# Shaping a nanobody against a PaaI family thioesterase

The surface covered by the nanobody was mostly β-sheet, with a helix along one edge and a loop at another. It belonged to a PaaI family thioesterase from Coriobacteriia. All structures and binding outcomes described here are computational predictions, and none was measured in an experiment.

Target sequence: MREDATLEEVQKKFANDHFASDVVGVRIVEASKGHAICELDVEDRLRNEKGGIMGGAIFTLADFAIVAASAIGQEASVSVNINIEFMSATKGDKLIAEASVDKEGRHLAFYNCFVKDSLGRPIARVTATVMHVA

Starting nanobody: EVQLVESGGGLVQPGGSLRLSCTTSTSGVIIFQNGWYRQAPGKQRELVASINRHGTTRYADSMKGRFTISRDNARNTVFLEMNNLTTEDTAVYYCNALARPGDPLVDYYWGQGTQVTVSS

This is the structural model for those sequences.
């Protein structure tokens, strides 16, 4: 994707990820080379049998943010490793994920992503290794 | 520090209109998104509308067509035009901002709320 892609262009491209966009409901709020912010409304359909938000939904939110951030200014990339640590239960009515590049190399990039709820609770922290394949 | 001040609430008759305003007091902080929410007695706070810094809007399905969100970037002010109001619209209306005020992590910041009452 072009380094100067607009938010609208990024949103249009990633709307084709129907699992993240439509099934989970992740929205891109901000995206630029090496940085993205995504959000997700907390809804009952995302809850597990214990009433907590499914870990997979939180993972999808964070992954979507990392993918959006790492695609800008790159022809093609794949995630090699993603690690997630769930720190707190979600209490707020929204989740936000902010992905940032820690290091951009020629072939590998290293990302972090931090997930909070709308009450400021630290929900999850994520690290990822992304490989530039082109 | 991010502070938000709502204004424009009050008492209005059914079928009436109100314009809510929310001014964000910042010191060079980037505001990524603003939203209007409402909370009626005994109910959960719910989204009414949001607008990001690029002008993209989102509305709750029940508000679409009656309510309009807009933003004046020069004044750091977001507006909610509410038309054809009914008693079901009676609630405290809150504005919020998604921002990063010098902290490396983005967060939500909330106003204190403004009461809207629709009654005869």
């Amino acid at each position: 994707m072009r380094e100067d892609a607009t938010l609208e262009e990024v949103q249009k491209k990633f709307a084709n990820d129907h699992f993240a966009s439509d099934v989970v409901g992740v929205r891109i709020v901000e995206a630029s080379k090496g940085h993205a912010i995504c959000e997700l409304d907390v809804e009952d359909r995302l809850r597990n049998e214990k009433g907590g938000i499914m870990g997979g939904a939180i993972f999808t939110l964070a992954d979507f943010a990392i993918v959006a951030a790492s695609a800008i200014g790159q022809e093609a990339s794949v995630s090699v490793n993603i690690n997630i640590e769930f720190m707190s239960a979600t209490k707020g009515d929204k989740l936000i994920a902010e992905a940032s590049v820690d290091k951009e190399g020629r072939h590998l990039a290293f990302y972090n992503c931090f997930v909070k709820d709308s009450l400021g609770r630290p929900i999850a922290r994520v690290t990822a290794t992304v490989m530039h394949v082109a | 520090e991010v502070q938000l001040v709502e204004s424009g609430g009050g008492l209005v008759q059914p079928g009436g209109s109100l314009r809510l305003s929310c001014t964000t007091s910042t010191s060079g902080v980037i505001i990524f998104q603003n939203g209007w929410y409402r909370q009626a007695p005994g109910k959960q706070r719910e989204l009414v509308a949001s607008i990001n810094r690029h002008g993209t809007t989102r509305y709750a399905d029940s508000m679409k067509g009656r309510f309009t969100i807009s933003r004046d970037n020069a004044r750091n002010t977001v507006f909610l035009e509410m038309n054809n109001l009914t008693t079901e619209d009676t609630a405290v209306y809150y504005c919020n901002a998604l921002a990063r005020p010098g902290d490396p992590l983005v967060d939500y910041y909330w106003g204190q709320g403004t009461q809207v009452t629709v009654s005869s």

Residues are numbered sequentially along each chain, without an antibody numbering scheme. The target's strands presented hydrophobic V29, I37, I96 and F114 among acidic E30, E39, D41 and E98 and basic R27, K94 and K116. Each step altered the best design so far, called the parent.

## Step 1: Q33R and N52I

With Q33R in CDR1 and N52I in CDR2, the nanobody scored far below the parent. Q33 had rested against the target's V29 and hydrogen-bonded to its E39, while N52 only grazed the target. The variant had no reliable pose, so neither substitution could be singled out.

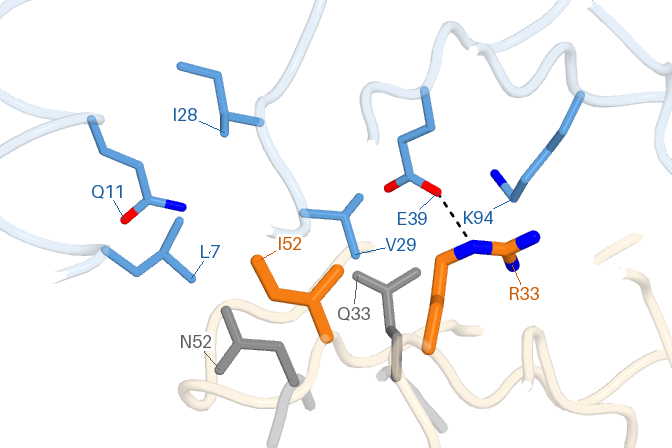
Q33R and N52I near the target's L7, Q11, V29, E39 and K94, with old side chains gray, new ones orange and target residues blue. These views use one predicted model apiece and draw its polar contacts as dashes; the text goes by what most predictions agree on, which may be fewer bonds.

## Step 2: Q33L and Y108G

Pairing Q33L with Y108G in CDR3 made binding far less likely, by the model. Y108 had lain against the target's K94, I96 and S118 and, like Q33, hydrogen-bonded to E39. Neither new side chain could supply that bond, and glycine gave up the ring too, which may be why no convincing complex emerged.

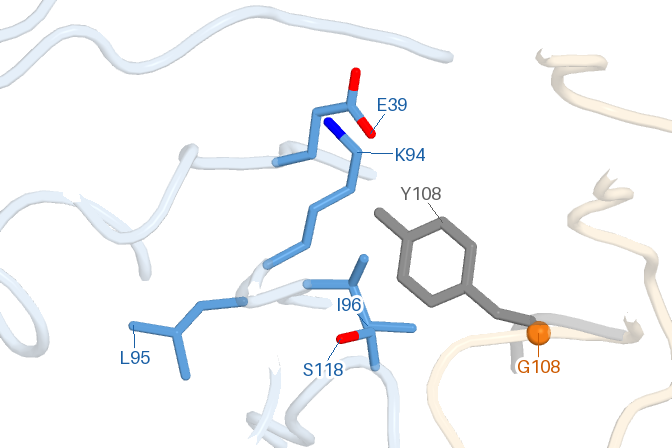
Y108G laid onto the parent's pose, beside the target's E39, K94, I96 and S118.

## Step 3: L105Q and D107L

The CDR3 pair L105Q and D107L scored level with the parent, which was retained. Q105 kept the leucine's contact with the target's F114 and K116 and added a hydrogen bond to K116. L107 leaned on that lysine where aspartate had formed a salt bridge. The salt bridge therefore looked dispensable, at least with another polar partner nearby.

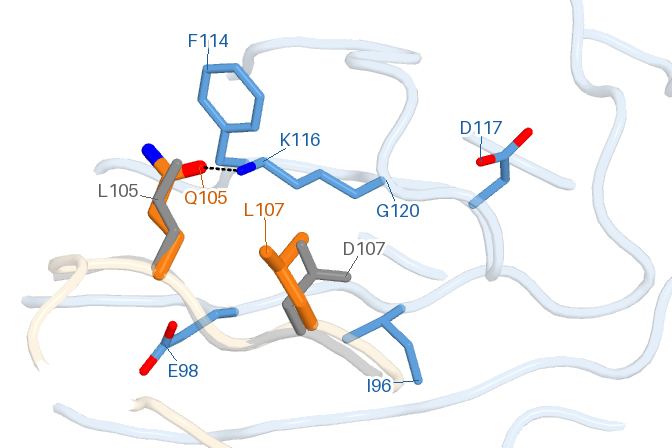
L105Q and D107L with the target's E98, F114 and K116.

## Step 4: R100I

R100I, alone in CDR3, was predicted to bind far more weakly. The arginine had formed a salt bridge with the target's E98 and a hydrogen bond with H35. Isoleucine could make neither, and the model no longer placed the nanobody with confidence. This was direct evidence that the arginine mattered, probably through its reach and charge.

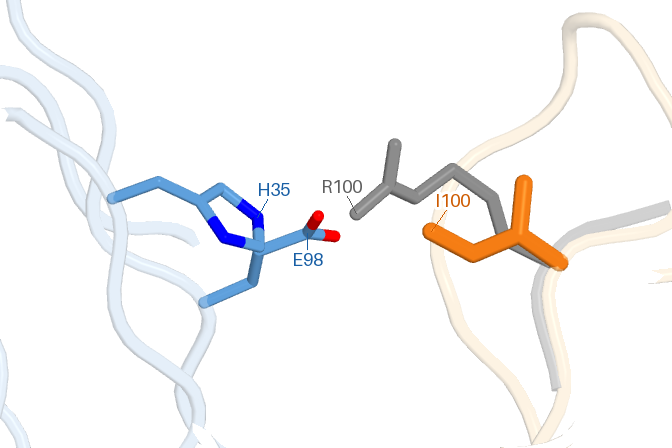
R100I beside the target's H35 and E98.

## Step 5: Q33E and D107S

Predicted binding was essentially unchanged by Q33E with D107S, and neither was kept. E33 formed a salt bridge with the target's K94 but sat close to the like charge of E39, and the nanobody's framework Y37 lost its packing against K94. S107 replaced the salt bridge to the target's K116 with a hydrogen bond. Gains and losses may have cancelled.

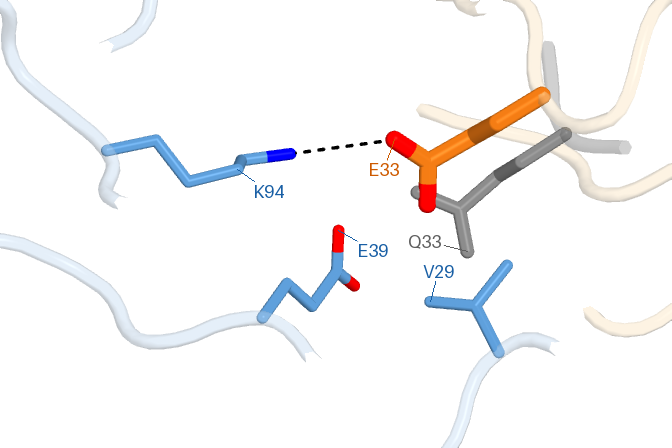
Q33E among the target's V29, E39 and K94.

## Step 6: H54K and Y108F

The variant carrying H54K in CDR2 and Y108F scored far below the parent. H54 had touched the target's helical L7 and hydrogen-bonded to E30. Phenylalanine preserved the ring at 108 but lacked the hydroxyl for the target's E39. Without a dependable pose, the cost could not be divided between them.

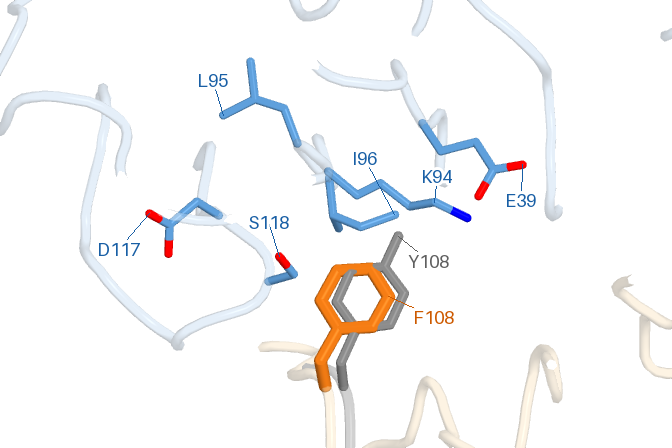
Y108F near the target's E39, K94, I96 and S118.

## Step 7: L105I and Y108S

L105I together with Y108S was predicted to bind more weakly. Isoleucine moved the branch point of a side chain that had lain on the target's F114 and K116. Serine kept a hydroxyl at 108, but probably on too short a stalk to reach the target's E39. The pose was uncertain, leaving both explanations tentative.

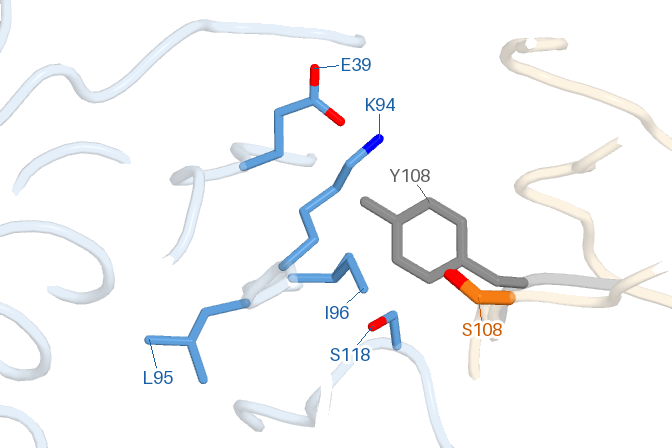
Y108S with the target's E39, K94, I96 and S118.

## Step 8: T56S and P104E

T56S in CDR2 and P104E in CDR3 made the nanobody more likely to bind, by the model, and this variant became the parent. Position 56 had no persistent target contact before or after. P104 had brushed the target's E98, whereas E104 made no lasting contact. The contacts did not explain the gain.

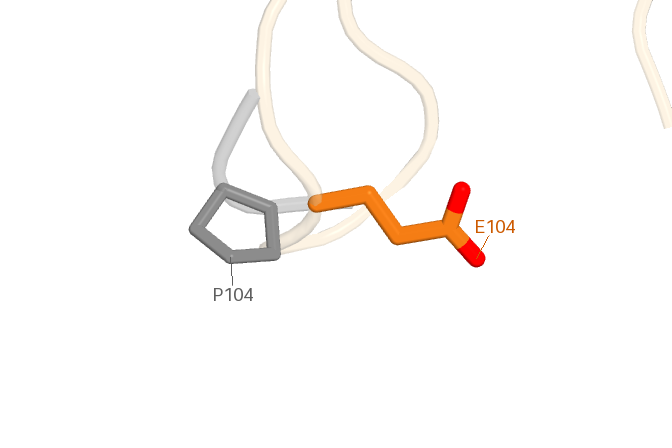
P104E, with no target residue close enough to be drawn.

## Step 9: R58F and Y108L

Combining R58F in CDR2 with Y108L gave far weaker predicted binding. R58 had formed a salt bridge with the target's D41 and lain along R27, despite the nearby positive charges of R27 and K94. The hydrophobic replacements could neither pair with D41 nor bond to E39, a plausible reason why no trustworthy pose was found.

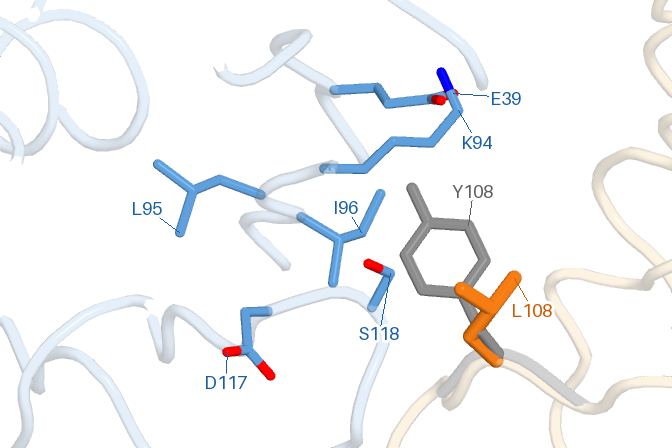
Y108L laid onto the parent's pose, near the target's E39, K94, I96 and S118.

## Step 10: R53N and R100I

R53N in CDR2, accompanied by R100I, scored far below the parent. The arginines had formed salt bridges with the target's E30 and E98 respectively, and without them the placement was uncertain. Since R100I had been so costly alone, this said little about R53.

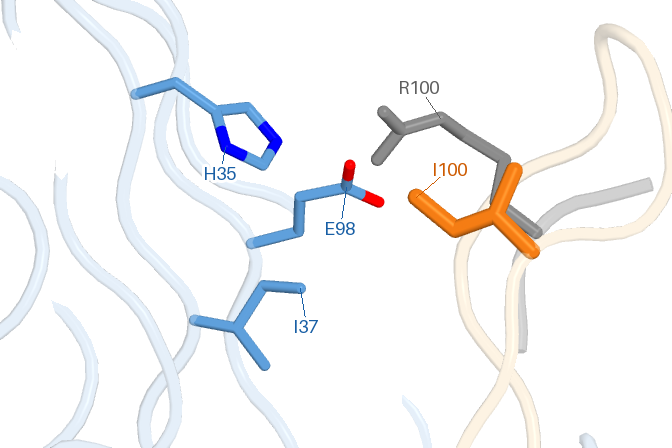
R100I with the target's H35, I37 and E98.

## Step 11: L98F and L105F

By the model, L98F and L105F in CDR3 left the nanobody far less likely to bind. L98 had sat against the target's V29 and I96, and L105 against F114 and K116. Rigid rings may have been too bulky for a sheet already closely covered, though there was no secure pose in which to check.

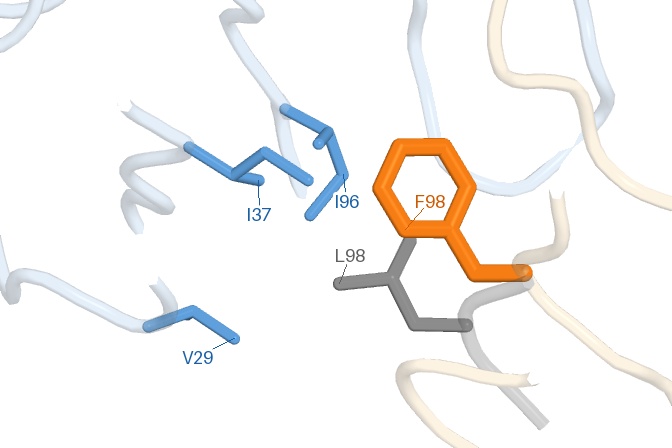
L98F facing the target's V29, I37 and I96.

## Step 12: N52T

N52T alone was predicted to bind more tightly and was carried forward. Where asparagine had only skimmed the target's L7, Q11 and V29, threonine nestled against L7 and V29, its methyl group presumably suiting this hydrophobic junction of helix and sheet. The nanobody's S56 also gained a hydrogen bond to the target's Q11. These gains apparently outweighed the loss of L98's contact with V29 and of a hydrogen bond from the nanobody's W110 to the target's S118 backbone.

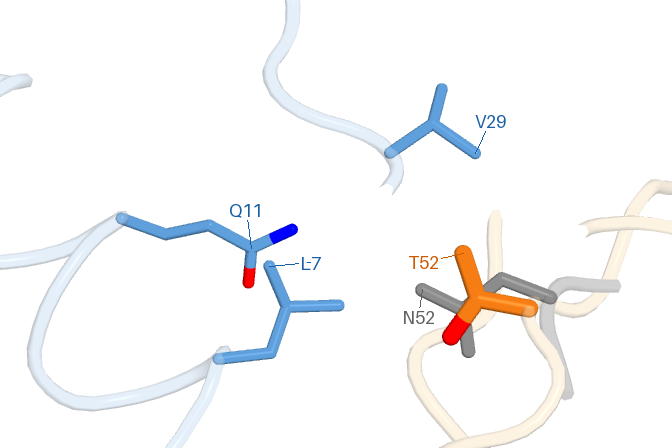
N52T beside the target's L7, Q11 and V29.

## Step 13: T52G and Y108W

T52G with Y108W fell far below the parent's score. Glycine removed the side chain touching the target's L7 and V29, while tryptophan put a larger ring, without the hydroxyl, at the position facing E39. Either could have accounted for the lack of a reliable pose.

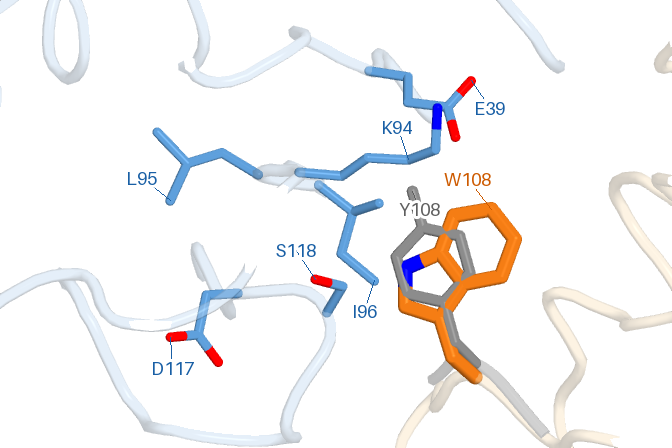
Y108W laid onto the parent's pose, with the target's E39, K94, I96 and S118.

## Step 14: R100E and L105H

Far weaker binding was predicted for R100E with L105H. E100 put a negative charge beside the target's E98, turning an attraction into a likely repulsion. H105 only grazed the target's E98 and K116, giving up the leucine's packing against F114, and the nanobody's S56 lost its bond to Q11. The result fitted a need for arginine at 100, although the histidine may have contributed.

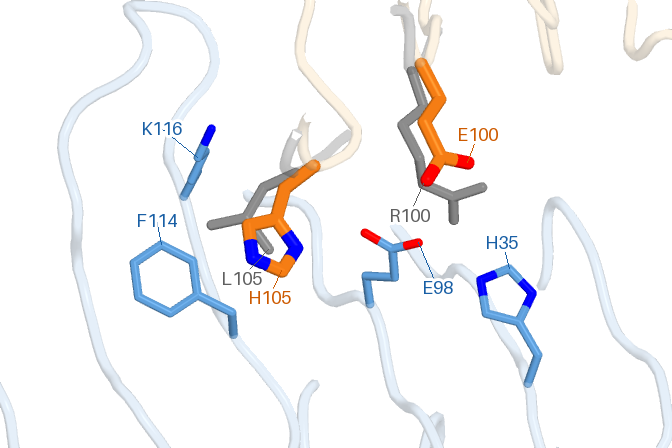
R100E and L105H near the target's H35, E98, F114 and K116.

## Step 15: P101K and D107S

The CDR3 substitutions P101K and D107S scored above the parent, and both were kept. Neither proline nor lysine at 101 held a steady target contact, and S107 again exchanged the salt bridge to the target's K116 for a hydrogen bond. A more positive loop near the target's E98 might have helped, but the contacts did not show why. D107S had also appeared in the neutral pair of step 5, and neither substitution could take sole credit.

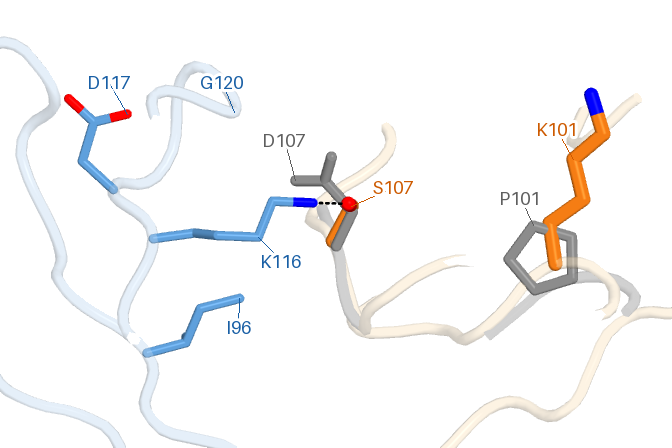
P101K and D107S, with the target's I96, K116 and D117.

## Step 16: Q33H and S56L

Q33H and S56L made binding less likely, by the model, and were dropped. H33 stayed against the target's V29 but lost the hydrogen bond to E39. L56 touched the target's L7 and E8 instead of bonding to Q11, and the nanobody's T52 lost contact with V29. The new packing apparently did not repay those losses.

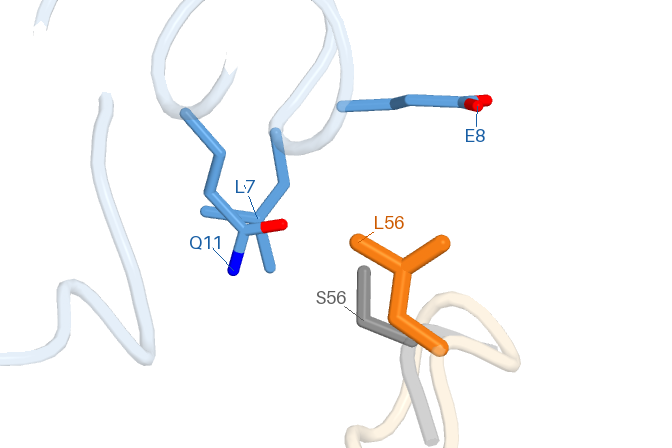
S56L beside the target's L7, E8 and Q11.

## The final design

The best design came from step 15 and carried N52T, T56S, P101K, P104E and D107S. It scored far above the starting nanobody, with moderate confidence in its predicted interface.

Final nanobody: EVQLVESGGGLVQPGGSLRLSCTTSTSGVIIFQNGWYRQAPGKQRELVASITRHGSTRYADSMKGRFTISRDNARNTVFLEMNNLTTEDTAVYYCNALARKGDELVSYYWGQGTQVTVSS

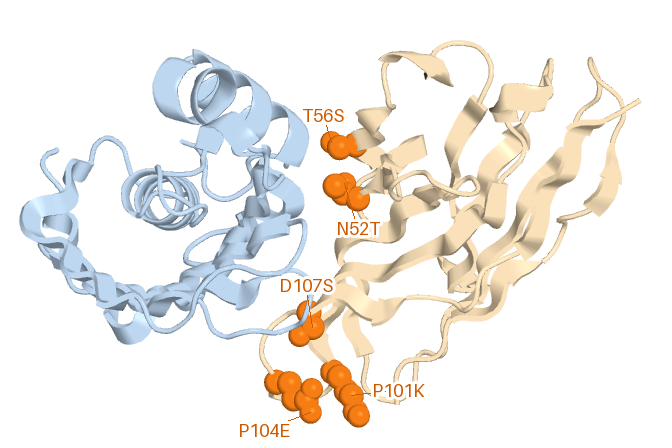
The final complex, with the target pale blue, the nanobody pale orange and side chains that differ from the start as orange spheres.

## What this target wants

The predictions favored modest hydrophobic side chains over the sheet, held by polar contacts matched to its charges. The clearest preferences, from single substitutions, were the nanobody's R100 against the target's H35 and E98, and a compact threonine at 52 against L7 and V29.

Tyrosine at 108 also looked important, with its ring against the target's K94, I96 and S118 and its hydroxyl at E39. Every replacement scored lower, though each came with a second substitution. Paired changes likewise supported keeping S56 at the target's Q11, H54 at E30, R58 at D41, L98 at I96 and Q33 at E39, although glutamate at 33 was tolerated in one pair. The nanobody's R53 maintained its salt bridge to the target's E30, while its F32, Y37 and V106, never substituted, made contacts in both the starting and final interfaces.

Around the target's K116 the model was more permissive, accepting serine at 107, or leucine there alongside glutamine at 105. The predictions argued against losing the positive charge at 100, stripping polar partners from the target's E39, and enlarging the leucines at 98 and 105 together into aromatic rings.